User: A proline on a strand of my target, a DUF2470 domain-containing protein from Cyanobacteriota, lies beneath a cluster of nanobody side chains.

Target: MADPLTPAISDRICKHMNDDHAEAIALYARALGQQPEATAATMLRIDAQGMDLEAQVNGDTVPLRIAFDHELADSEDAHQTLIALVKQARASLTSA

Starting nanobody: QVQLQESGGGLVQPGGSLRLSCAASGFTISDFIMSWVRQAPGEGREWVSYIFVSTDRKYYADSVKGRFTIARDNVKNTLYLLMDSLKSDDTAVYYCARYPVYVASGRPRNGITVWGQGTQVTVSS

Structure prediction before any mutation:
């Protein structure tokens, strides 16, 4: 069942992404957040308009806000959007 | 023109308190990530605190957690750093910063961070 993007649902999504998909978050920071030297990143929050990340860049902490290209309808849309964004991030980094 | 102007620095004894201000012009802080970053003599910049202003979510470096508070006044378009229990290690130039918002549609927009001029904080007995 799809849930609205409340703070509680955001925390659940972030925990899942941080625990199980850490590589994807680093790719978001590198490709979508213009941090090509980022070695790691943590998802802090997701809402209907975007997501908040914290990236590790050359031993420093860099916060990032990445806006989505649409307003997310619910948690299912969030998951589909995040899957699409990892594909986009990989393509962006290999298109040199 | 987008500008950040810090103020409130000075000389203080260990254990003392200061409030730093960062007046923003040319943009509305409520739409951005705002932060305080410091630089001690001969060192690189070290983040101190940041706030996602739209949600009021606040984060602190371990070295300042429990002693420093980031705050904002949207009406005055001003960011604050309330510093308590100051230590000699807190001596630095403190900068206010606005981070850009990136767009996930494949191209970032306004991809530069805006910095203030800095304000000196000196903690000395």
């Amino acid at each position: 069942m799809a849930d609205p993007l409340t703070p509680a649902i955001s925390d659940r999504i972030c925990k899942h992404m941080n625990d199980d998909h850490a590589e994807a978050i680093a790719l978001y920071a590198r490709a979508l957040g213009q941090q090509p030297e980022a070695t790691a990143a943590t998802m802090l929050r997701i809402d209907a308009q975007g997501m908040d990340l914290e990236a590790q860049v050359n031993g420093d902490t860099v916060p990032l806000r990445i806006a989505f290209d649409h307003e997310l309808a619910d948690s299912e849309d969030a998951h589909q959007t995040l899957i699409a964004l990892v594909k986009q991030a990989r393509a962006s980094l290999t298109s040199a | 023109q987008v500008q950040l102007q810090e103020s409130g620095g000075g000389l203080v004894q260990p254990g003392g308190s200061l409030r730093l201000s960062c007046a923003a012009s040319g943009f509305t802080i409520s739409d951005f990530i705002m932060s305080w970053v410091r630089q001690a003599p001969g060192e690189g910049r070290e983040w101190v605190s940041y706030i996602f202003v739209s949600t009021d979510r606040k984060y602190y470096a371990d070295s300042v957690k429990g002693r420093f508070t980031i705050a904002r006044d949207n009406v005055k378009n001003t960011l604050y750093l309330l510093m308590d229990s100051l230590k000699s290690d807190d001596t630095a130039v403190y900068y206010c910063a606005r981070y850009p918002v990136y767009v996930a549609s494949g191209r970032p927009r306004n991809g530069i961070t805006v910095w203030g001029q800095g304000t000196q904080v000196t903690v000395s007995s």

How do they meet?

Advisor: All structures and outcomes here are computed predictions, not measurements, and real binding may differ. Numbering runs sequentially along each chain, without an antibody scheme. That proline is target P63, touched by binder I33, Y50, F52 and Y99. Nearby, the binder's CDR3 loop forms backbone hydrogen bonds with target R65 and A67. Each trial mutates the baseline, the best binder so far.

User: What does F52->H do in CDR2?

Advisor: It is predicted to diminish binding. Phenylalanine rests against target L44, D52 and P63. Histidine keeps the first two and hydrogen-bonds to D52, but loses P63, suggesting that the bond cannot replace the nonpolar packing.

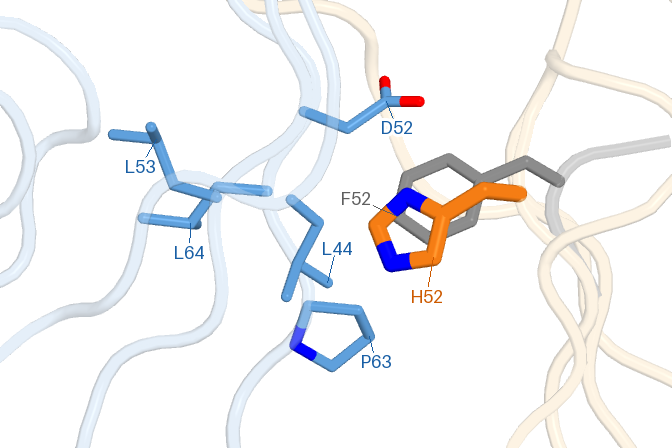
F52->H is shown with the old side chain gray, the new one orange, and target residues including L44, D52 and P63 blue. In every panel, a dashed line is a polar contact in that particular model; the description keeps to bonds found in a majority of the models.

User: And F52->K?

Advisor: It scores far below the baseline. No reliable bound arrangement emerges, plausibly because a flexible, charged chain poorly replaces a flat ring against target L44 and P63.

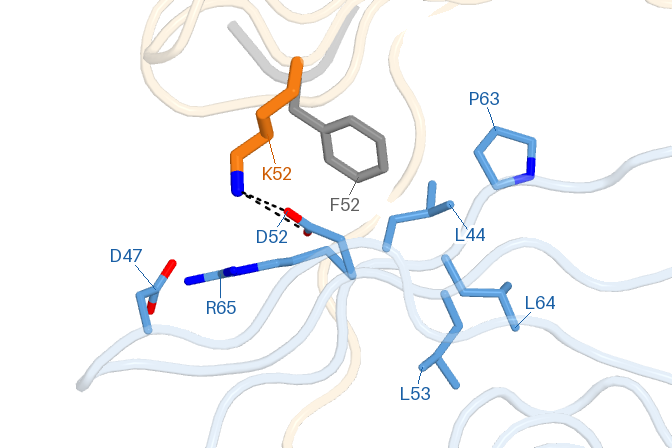
F52->K appears beside target L44, D52 and P63.

User: What about S105->G in CDR3?

Advisor: Predicted binding is essentially unchanged, so serine stays. It only grazes target D69 and Q88, and glycine still brushes Q88. Binder A104 loses its backbone hydrogen bond to Q88 at no apparent cost.

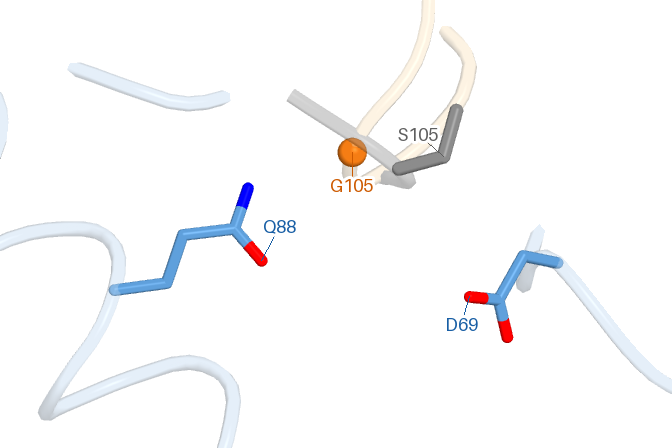
S105->G is drawn with target D69 and Q88.

User: Next door, how does A104->P fare?

Advisor: This mutation is predicted to boost binding and enters the baseline. Proline lacks an amide hydrogen, and alanine's backbone bond with target A67 disappears. However, the ring keeps target L85 and adds I66, which binder Y102 now reaches too. Extra nonpolar packing and a stiffer loop may outweigh the lost bond.

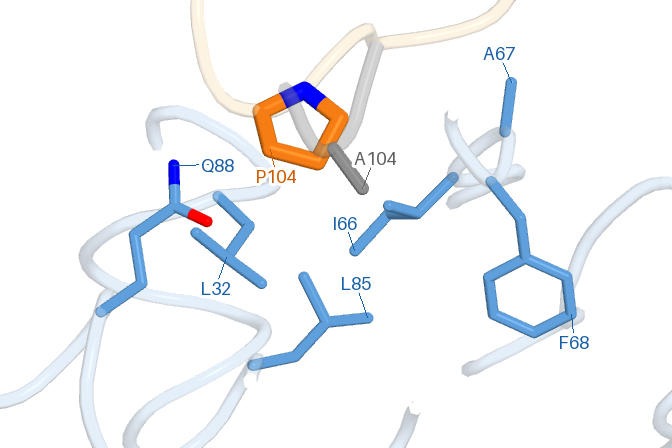
A104->P sits near target I66, A67 and L85.

User: What about D31->N in CDR1 with Y99->W in CDR3?

Advisor: The pair scores below the baseline. Position 31 has no stable target contact either way. Y99 has none in this baseline, and tryptophan merely skims target P63. Binder Y102 loses target I66, but neither mutation can be blamed individually.

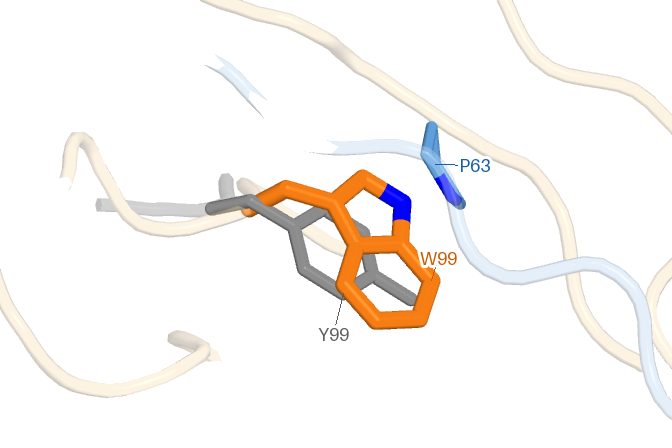
Y99->W is shown beside target P63.

User: And Y50->N in CDR2 with V101->W in CDR3?

Advisor: Together they are predicted to diminish binding greatly, leaving no trustworthy complex. In the baseline, Y50 hydrogen-bonds to target E54 and lies against P63, while V101 meets target R65 and A67. Asparagine may be too short, tryptophan too bulky, or both.

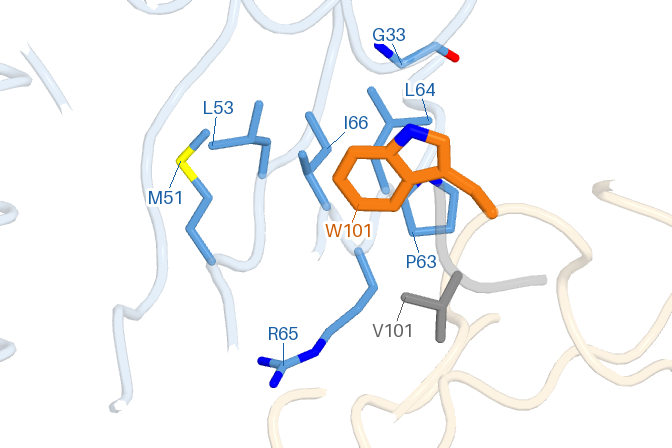
V101->W is overlaid on the earlier design's pose, near target P63, L64 and R65.

User: What if Y50->H accompanies F52->K?

Advisor: That trial scores far below the baseline. Two rings covering target P63 are replaced, and the binder's placement becomes uncertain. The lysine did similar damage alone, so histidine's share is unknown.

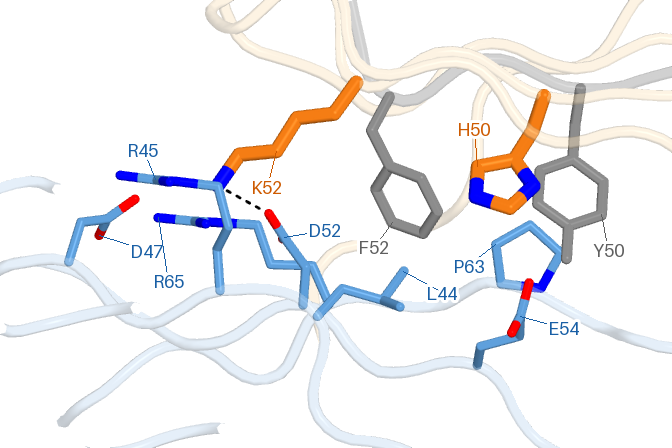
Y50->H and F52->K appear with target L44, D52, E54 and P63.

User: How does Y102->V do in CDR3?

Advisor: It is predicted to diminish binding. Valine preserves the backbone bonds with target R65 and A67 and still touches G33, but gives up Q34, L64 and I66. A ring's reach seems to add something beyond backbone pairing.

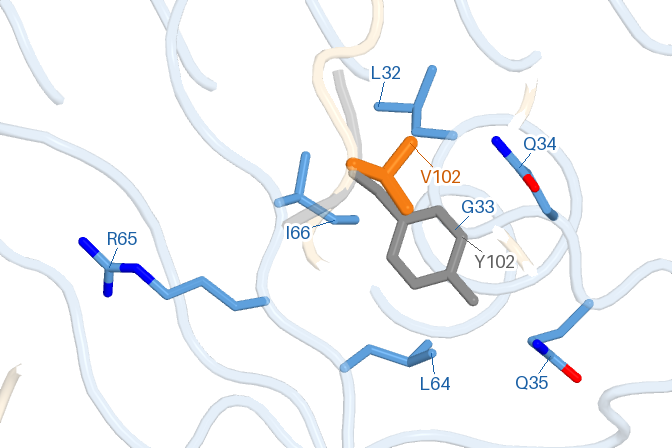
Y102->V is drawn among target G33, Q34, L64 and I66.

User: What about I33->R in CDR1?

Advisor: The variant scores far below the baseline. Isoleucine nestles against target P63, L64 and R65, whereas arginine yields no dependable docking. A long, positive side chain probably fits badly there, especially beside R65.

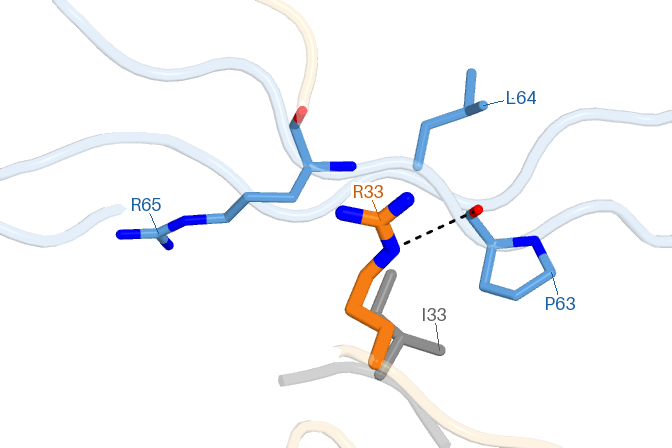
I33->R is shown with target P63, L64 and R65.

User: And Y50->W?

Advisor: Tryptophan scores below tyrosine. It touches target L44, E54 and P63, but loses the hydrogen bond to E54. The tyrosine hydroxyl appears more useful than additional ring surface.

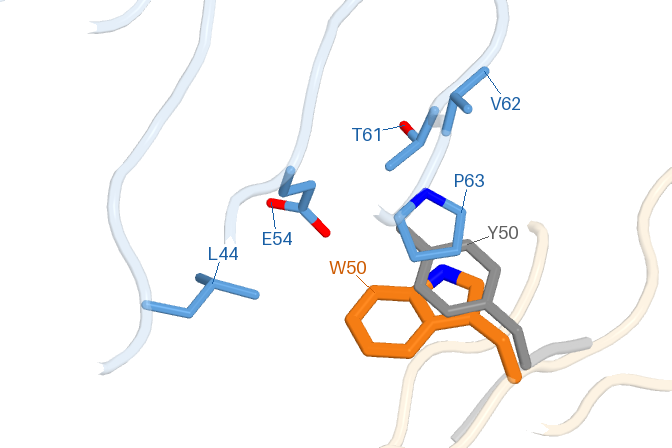
Y50->W appears near target L44, E54 and P63.

User: What happens with I33->M plus Y102->Q?

Advisor: They are predicted to diminish binding sharply. Methionine keeps target P63 and L64 but loses R65. Glutamine retains target G33 and I66, while losing Q34, L64 and the backbone bonds with R65 and A67. Disrupted pairing could explain the drop, though the mutations' effects cannot be separated.

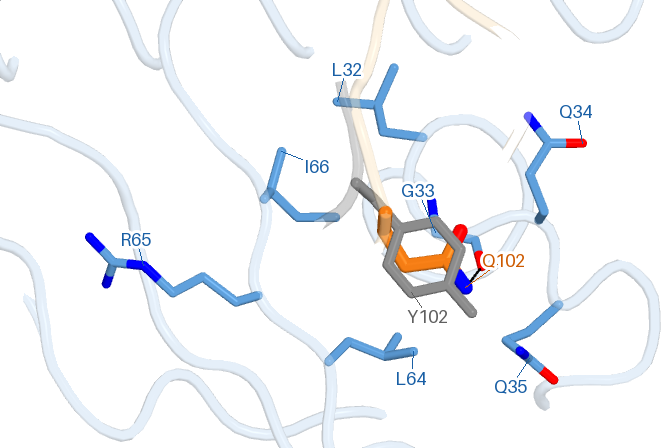
Y102->Q is drawn with target G33, Q34, R65 and I66.

User: How about P108->L in CDR3?

Advisor: It scores level with the baseline, and proline stays. Either residue only brushes target Q34, so this position looks peripheral.

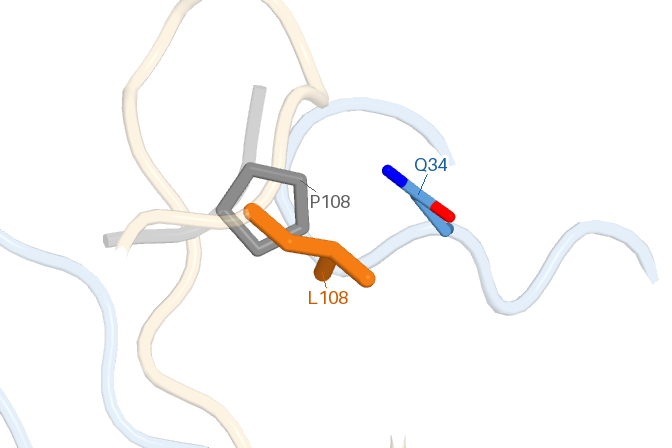
P108->L sits beside target Q34.

User: What does I33->H do?

Advisor: It is predicted to diminish binding greatly. Histidine leaves target P63, L64 and R65 and only just reaches D52. New contacts elsewhere, including a hydrogen bond from binder Y102 to target Q35, apparently cannot make up for isoleucine's fit.

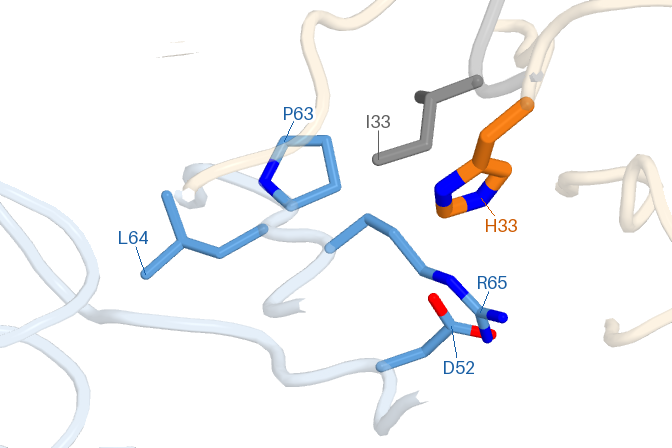
I33->H is shown near target D52, P63, L64 and R65.

User: And I33->W with P100->D in CDR3?

Advisor: This combination scores far below the baseline. Tryptophan keeps target P63 but trades L64 and R65 for L44 and a hydrogen bond to D52. Aspartate loses proline's faint contact with target R65. Displaced packing or a looser CDR3 could be responsible.

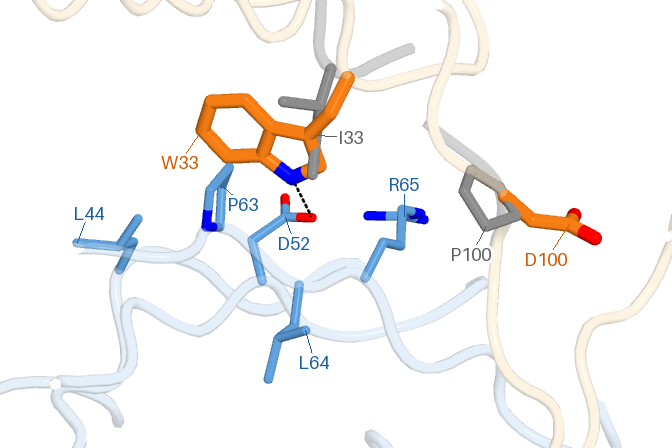
I33->W and P100->D appear with target L44, D52, P63 and R65.

User: What comes of Y102->W?

Advisor: It is predicted to boost binding, and joins P104 in the baseline. Tryptophan keeps target G33, Q34 and the backbone bonds with R65 and A67, yet loses L64 and I66. Its broad ring may cover the surface around glycine better, but the contacts alone do not explain the gain.

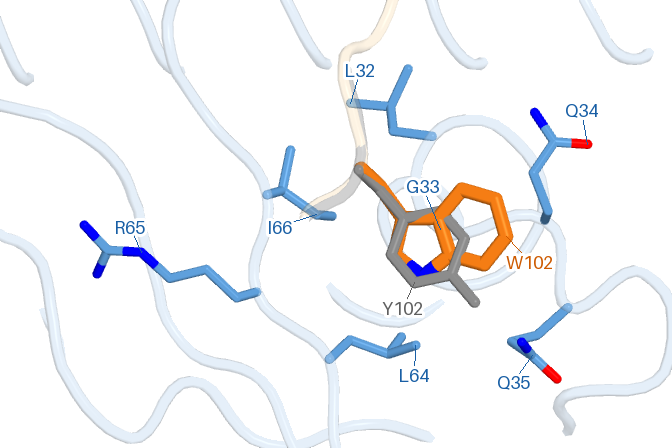
Y102->W is drawn among target G33, Q34, L64 and I66.

User: How does F52->Y fare?

Advisor: It scores below the baseline. The ring still meets target L44, D52 and P63 and adds a hydrogen bond to the backbone of L53, while binder framework residue W47 loses target T61. Accommodating a hydroxyl and stripping its water may cost more than the bond returns.

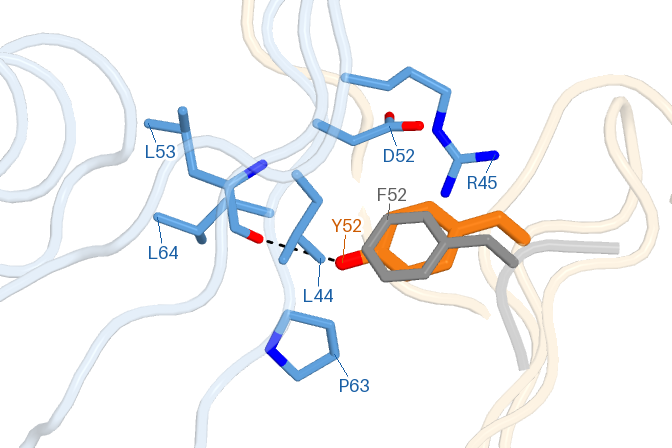
F52->Y sits near target L44, D52, L53 and P63.

User: What about Y59->K in CDR2 with W102->F?

Advisor: The pair scores above the baseline, and both are carried forward. Position 59 swaps packing against target L44 for a hydrogen bond to T61. Phenylalanine keeps tryptophan's contacts and regains target L64. Target E54 also gains packing from binder F52 and a salt bridge with binder R57, although binder W47 loses T61. More positive charge near E54 may help, but neither mutation earns the credit alone.

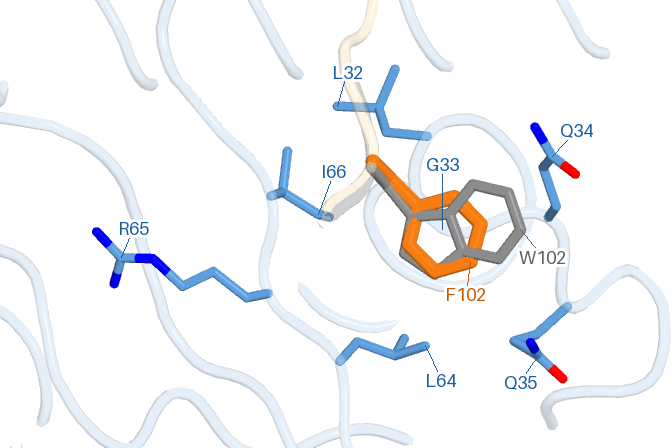
W102->F is shown with target G33, Q34, L64 and R65.

User: And P104->W?

Advisor: Predicted binding holds steady, so proline remains. Proline touches target I66 and L85, with a backbone hydrogen bond to Q88. Tryptophan lies against target L32, L85 and Q88 and also bonds to Q88. Its larger surface may offset losing I66 and proline's rigidity.

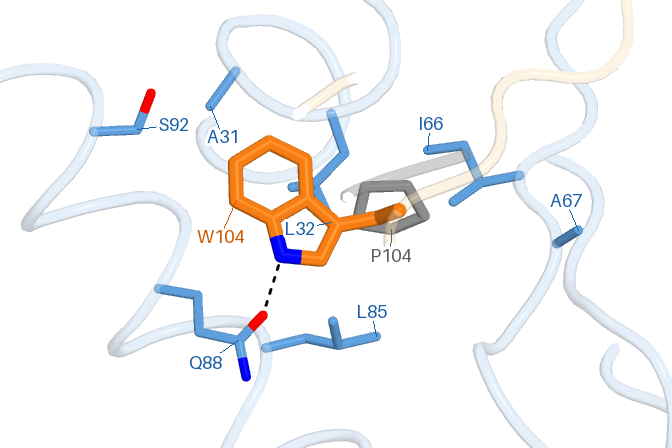
P104->W appears beside target L32, I66, L85 and Q88.

User: Which design is best overall?

Advisor: The one carrying Y59->K, Y102->F and A104->P. It scores far above the start, with a confidently predicted interface.

Its sequence: QVQLQESGGGLVQPGGSLRLSCAASGFTISDFIMSWVRQAPGEGREWVSYIFVSTDRKKYADSVKGRFTIARDNVKNTLYLLMDSLKSDDTAVYYCARYPVFVPSGRPRNGITVWGQGTQVTVSS

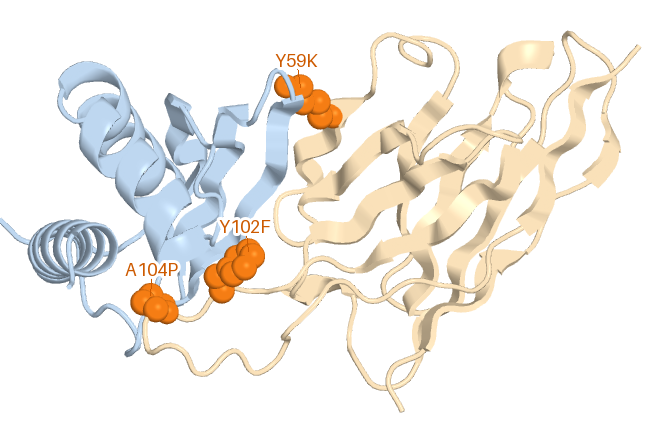
The final complex shows the target in pale blue and the binder in pale orange, with side chains changed from the start as orange spheres.

User: What does this target want from a binder?

Advisor: The predictions favor snug nonpolar packing around target P63, supplied by a compact, branched I33 and the plain ring of F52. Binder Y50 adds another ring and a hydrogen bond to target E54. Alongside, the best design places positive R57 and K59 against target E54 and T61, though their individual value is untested.

In CDR3, they favor backbone pairing with target R65 and A67 and an aromatic residue at binder position 102, covering target G33 and Q34. At binder position 104, proline beats alanine near target L85, and tryptophan does about as well as proline. Binder positions 105 and 108 tolerate the mutations tried.

They disfavor charged or more polar replacements for binder F52, arginine or rings in place of I33, losing Y50's hydroxyl, and shrinking position 102 to valine. Around target P63, a new hydrogen bond appears to be a poor trade for a side chain that already fits.